Mutating a minibinder against a polymerase beta nucleotidyltransferase domain

The target is a polymerase beta nucleotidyltransferase domain-containing protein from Gammaproteobacteria.

Target sequence: MVTMNAIVALCDNGFMSTESNAPLLARLAALLAEQPDIQLAIVFGSLASGRLRSDSDVDVAVLADEPISQERKARLIELLAQTSARPVDLVDLRTAGVPIRRSVLLGGRRLLCRDKAAYASLLSRMLADSADFLPYRERLLRQRRDAWIR

Starting minibinder: SEEERQERISDSLKRQPDFTQEVLDKMMARIREEDGEDGEENREIRLISLREYLKIARRLLAIYRSVKSPAFAAAIAALEELIKIAKQKIDVLS

In silico complex, binder last:
Amino acid sequence: MVTMNAIVALCDNGFMSTESNAPLLARLAALLAEQPDIQLAIVFGSLASGRLRSDSDVDVAVLADEPISQERKARLIELLAQTSARPVDLVDLRTAGVPIRRSVLLGGRRLLCRDKAAYASLLSRMLADSADFLPYRERLLRQRRDAWIR
Amino acid sequence: SEEERQERISDSLKRQPDFTQEVLDKMMARIREEDGEDGEENREIRLISLREYLKIARRLLAIYRSVKSPAFAAAIAALEELIKIAKQKIDVLS
Repeated sequence: MVTMNAIVALCDNGFMSTESNAPLLARLAALLAEQPDIQLAIVFGSLASGRLRSDSDVDVAVLADEPISQERKARLIELLAQTSARPVDLVDLRTAGVPIRRSVLLGGRRLLCRDKAAYASLLSRMLADSADFLPYRERLLRQRRDAWIR
Repeated sequence: SEEERQERISDSLKRQPDFTQEVLDKMMARIREEDGEDGEENREIRLISLREYLKIARRLLAIYRSVKSPAFAAAIAALEELIKIAKQKIDVLS
């Protein structure tokens, strides 16, 4: 039996003291806190799951008041890469597609949240999408699982 | 100040509770539905979906609780009920 508390503990990586990633997360959070246009920042992928390898990219998702221009995105990637000493994949949550947005919101770890209402709106919209597409999504997931196993 | 920041967050969030409640009512109805004739093939995928519901719901619940406003009491109660029903369904399917 999987309890709700066990699921929440697995998804909340606030206790990363046995992993050597905590200083990296703190540096990324500090850098992003210096960017006043960023209202929400979430790491996802291997860094969020505690499985970062020497060759892993750092995956970061951000939300600003407006979609981030290509110039601003490139600058943020440069700053994040300098801070992490790694290649960076940056996702704009305002324009990201549903699969990426779901991965970020389900598996990511929040570094910064200045706008709790915007974060709640993303979560609420994801609930609404799930409620509207549940039977279709269950069939689609089955099809993708079968294809990827091959 | 922290008080001013919390009031601004609370004011912004007040416009969301009716939307969240309506969505939660739909989700609870779908969780309560019986499986069709392909129940075993759907079991693993339904478990994935239910676990995703729990993750989303708990994160949203944490935000609403952090505002500490009675305006969100109904939304908080609905999220708590969704979590309860999803956990019960996971137990049945597991």

Nothing here was tested in a lab, so all structures and changes in binding are computed predictions.

What happens with F72L, at a site in the binder's third helix that makes no lasting contact with the target? Predicted binding is essentially unchanged. Leucine makes no contact either, and the starting design remains the current lead.

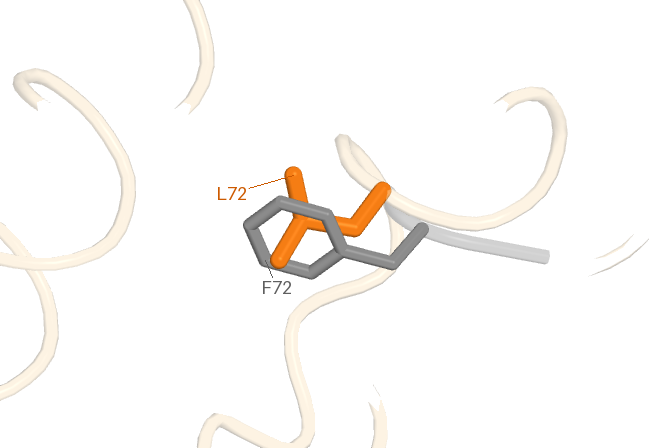
F72L has no target residue near enough to draw; close-ups show old side chains in gray, new ones in orange and target residues in blue. Only one of the repeated predictions is pictured each time, with dashes for its possible hydrogen bonds; the text counts only contacts that most of the models share.

How about S1G/Q21M/Y53N? The first two sites are off the interface, while Y53, in the second helix, rests against target S130 and L134. This variant is predicted to bind more tightly and becomes the current lead. N53 hydrogen bonds to target S130, so a small polar group may suit this spot, though any of the three mutations could contribute.

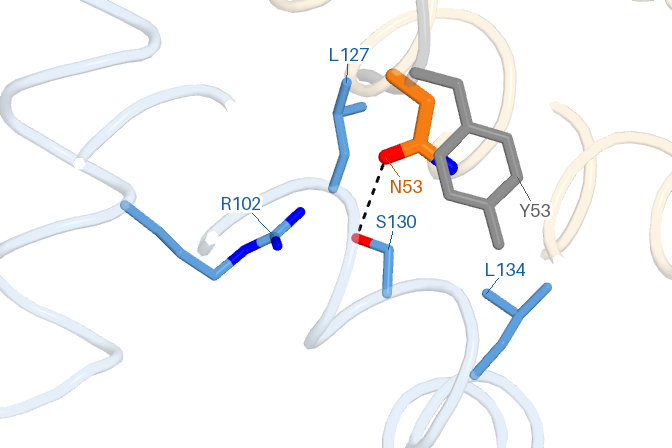
Y53N with target R102, L127, S130 and L134.

What does M27V do in the first helix, where methionine touches target L127 and A131? It is predicted to boost binding and is carried forward. Valine keeps only the L127 contact, but the binder settles differently: its R5 forms a salt bridge with target D65 and its R30 meets target F133, while two other salt bridges disappear. The shorter side chain may let the helix seat better.

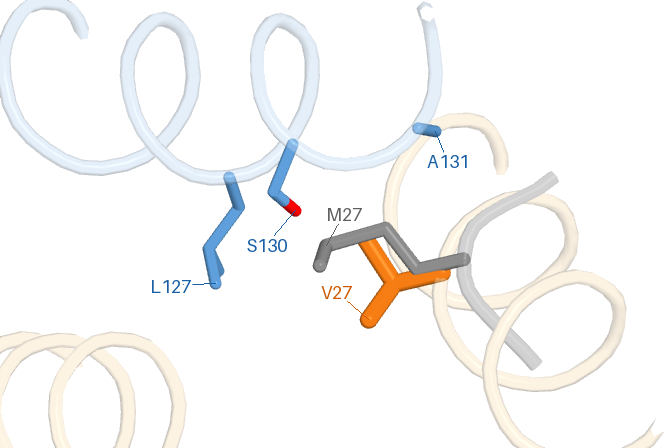
M27V with target L127, S130 and A131.

And Q16Y/N53S/L82I? Q16 lies against target A117, A120 and S121, N53 contacts target L127 and S130, and L82 only grazes target L127. Predicted binding is reduced. Y16 hydrogen bonds to the backbone of target A117 but leaves S121, and serine at 53 seems too short to keep the bond to S130. The binder also moves, breaking its R5 salt bridge.

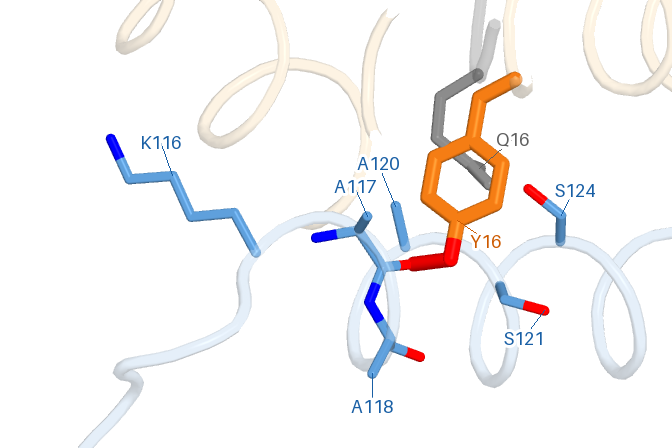
Q16Y with target A117, A120, S121 and their neighbors.

How does the first helix take L13Y/Q16R/K26M? L13 touches target K116 and A117 beside the patch Q16 covers, and K26 brushes target A131. The variant is predicted to bind more weakly. M26 rests on target A131, but Y13 and R16 both lose touch with the target as the binder repositions. Larger side chains may fit poorly against this alanine-rich surface.

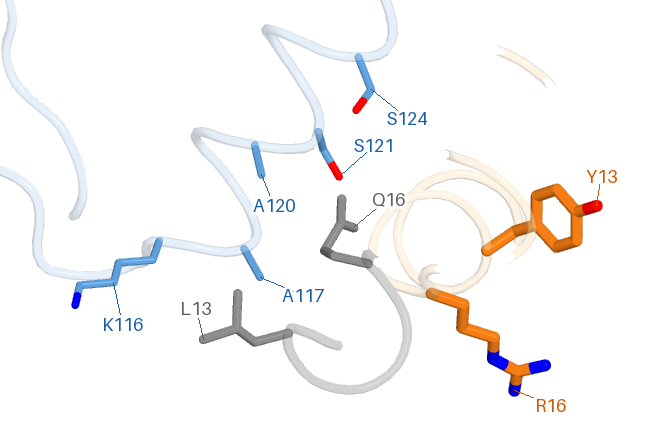
Q16R and L13Y with target K116, A117, A120, S121 and S124.

What comes of K55M/R59E/L82K? Binder K55 hydrogen bonds to the backbone of target L106, R59 does so to L105, L106 and G108, and L82 is peripheral. Predicted binding is sharply reduced. E59 finds a salt bridge with target R110 and a hydrogen bond to Y119, but all those backbone bonds vanish and the binder shifts. Backbone carbonyls exposed at a helix end favor positively charged donors, which methionine and glutamate cannot supply.

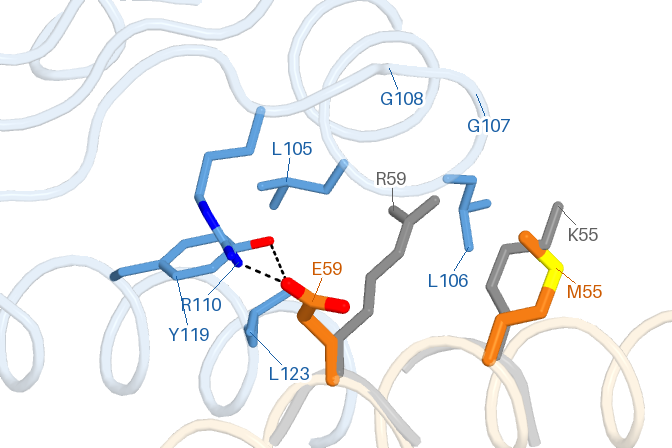
R59E and K55M with target L105, L106, G108, R110 and Y119.

Where does R15V/I45E/S49A leave things? R15 has no target partner, I45 leans on target R137 and L141, and S49 hydrogen bonds to target Y136. The combination is predicted to diminish binding. None of the new residues holds a contact. Either the missing hydroxyl at 49 or the lost nonpolar contact at 45 could be responsible, and this variant cannot separate them.

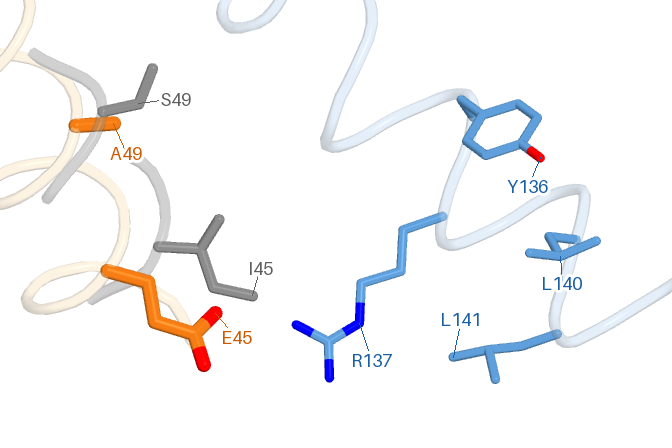
I45E and S49A with target Y136, R137, L140 and L141.

What about Q16M/E41Q/L60Q? Q16 covers its small-residue patch, E41 touches target L141, and L60 nestles against target A120 and L123. The result is predicted to bind far more weakly. The binder is displaced, with Q60 now by target A131, M16 skimming F133 and Q41 making no contact. A polar amide at 60 plausibly disfavors the original nonpolar site, although the other mutations may share the blame.

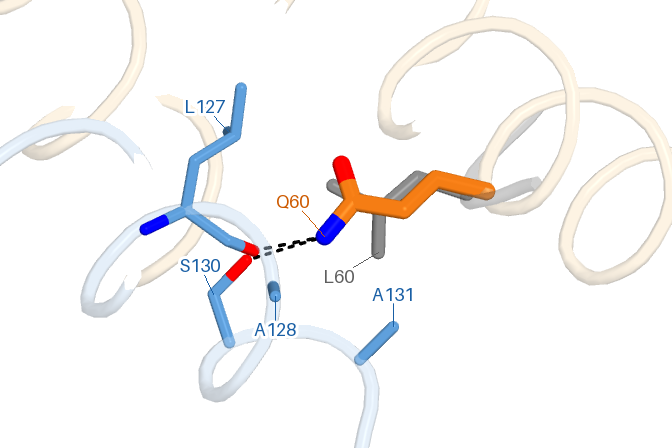
L60Q with target L127, A128, S130 and A131, the old binder overlaid on the new pose.

What follows from S12I/I45W/L60F, which enlarges a serine that skirts target A117, the isoleucine by R137 and L141, and the leucine by A120 and L123? Predicted binding is greatly reduced. No reliable placement of the binder emerges, so there are no new contacts to interpret. Crowding is a reasonable guess, but it cannot be pinned on one site.

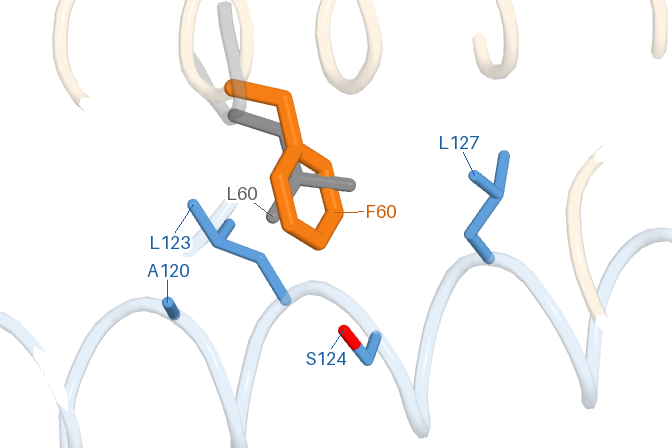
L60F with target A120, L123, S124 and L127.

Does E33Q matter, at a first-helix position without a target partner? Predicted binding stays about level. Glutamine also stays clear of the target, so this charge appears dispensable. The current lead is kept.

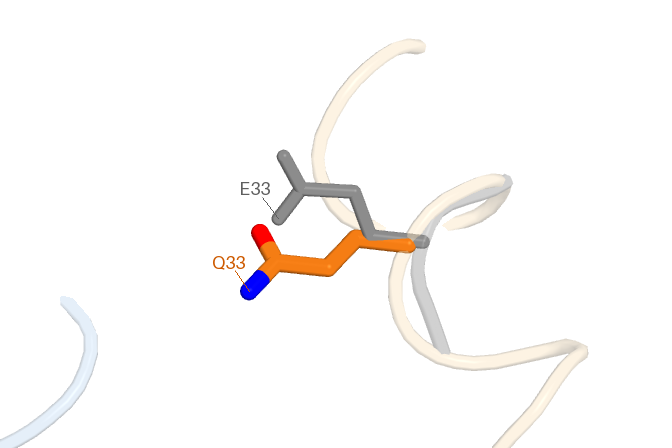
E33Q, with no target residue close enough to show.

How does R5Y/R30K/I45F fare? R5 pairs with target D65, R30 lies against target F133, and I45 touches target R137 and L141. This one is predicted to bind more weakly. K30 and F45 trade their partners for target A131 and R139, and Y5 finds none. An uncharged tyrosine cannot replace the salt bridge, which may account for part of the loss.

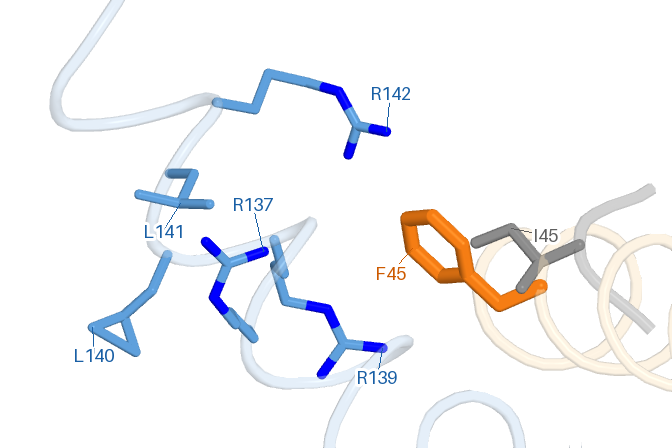
I45F with target R137, R139, L140 and L141.

What is the effect of S12T/F19Y/R59W? S12 sits at the edge of target A117, F19 touches target S124, and R59 bonds to the backbone at target L105, L106 and G108. These mutations are predicted to diminish binding. T12 makes fuller contact with A117 and Y19 stays on S124. W59 still touches target L123 but makes none of the backbone bonds, the likeliest cost and one shared with R59E.

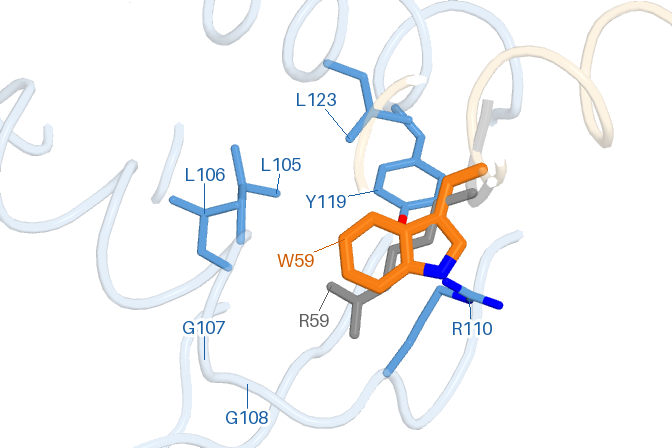
R59W with target L105, L106, G108, Y119 and L123.

What does I45E do alone, replacing the isoleucine beside target R137 and L141? Predicted binding hardly changes, and the mutation is not kept. Glutamate gives up both contacts, so they appear expendable. That points to S49A and its lost hydrogen bond in the earlier triple variant, though R15V or a combined effect remains possible.

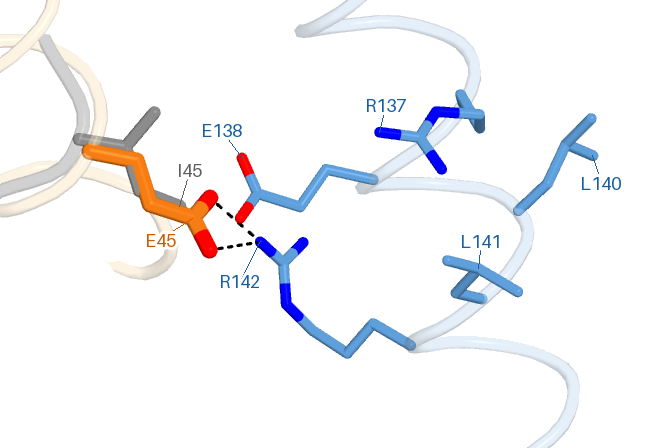
I45E with target R137, E138, L140, L141 and R142.

How does K55R compare, given that lysine both touches target L106 and bonds to its backbone? Predicted binding is about the same, so the current lead stands. Arginine reproduces both interactions, suggesting that either long, positive side chain can serve here.

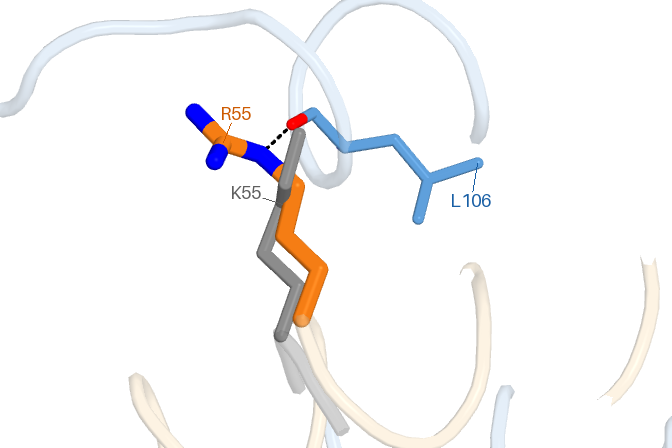
K55R with target L106.

And what of L13Y/E44F/L60M? L13 touches target K116 and A117, E44 forms a salt bridge with target R144, and L60 rests on target A120 and L123. Weaker binding is predicted. Y13 keeps its partners this time, but F44 merely lies against R144, without the charge pairing. M60 leaves A120 and reaches toward S124 and L127, while binder R59 loses touch with L123. The lost salt bridge and the altered fit at 60 are both plausible causes.

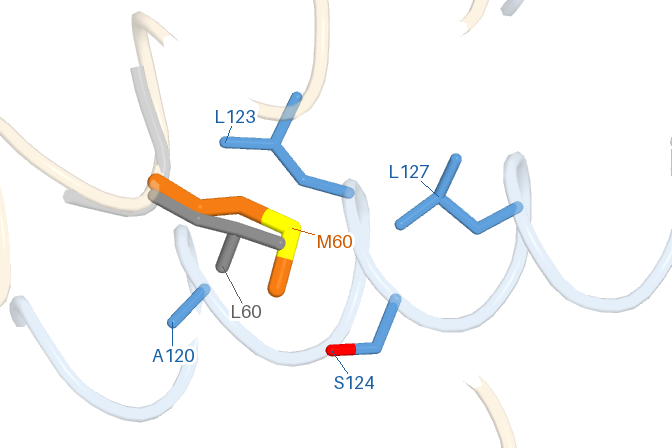
L60M with target A120, L123, S124 and L127.

The best design overall carries S1G/Q21M/Y53N and M27V. It is predicted to bind far more tightly than the start, with a confidently modelled interface.

Final sequence: GEEERQERISDSLKRQPDFTMEVLDKVMARIREEDGEDGEENREIRLISLRENLKIARRLLAIYRSVKSPAFAAAIAALEELIKIAKQKIDVLS

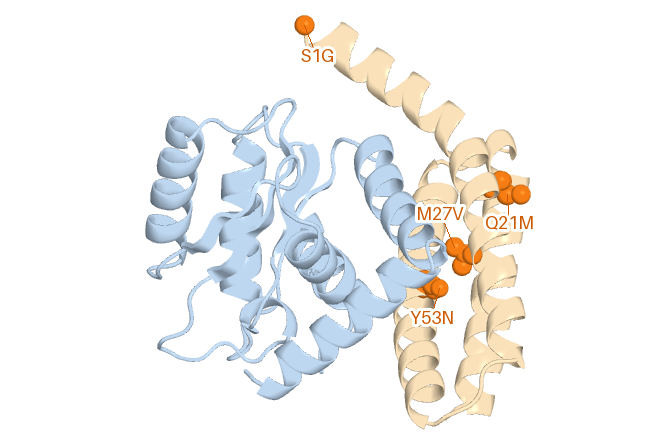
The final complex, with the target in pale blue, the binder in pale orange and side chains that differ from the start as orange spheres.

The predictions favor two binder helices laid along the target's stretch from K116 to R144. At the center, binder V23, V27, I56, L60 and I63 supply modestly sized nonpolar side chains against target A120, L123, L127 and their neighbors. Valine beats methionine at 27, the only gain traced to a single mutation. Every variant replacing L13, Q16 or L60 does worse, though always with other mutations present.

Around that center, the predictions favor matched polar partners: arginine at binder 59 and lysine or arginine at 55 for the target backbone near L106, N53 for target S130, and S49 for target Y136. Binder R5, E44 and E52 pair with target D65, R144 and R102, although E52 was never varied. Binder positions 33, 45 and 72 each tolerate the single mutation tried. The changes to avoid appear to be removing the donors at 55 and 59, breaking the salt bridges at 5 and 44, and putting polar or bulkier residues at 60.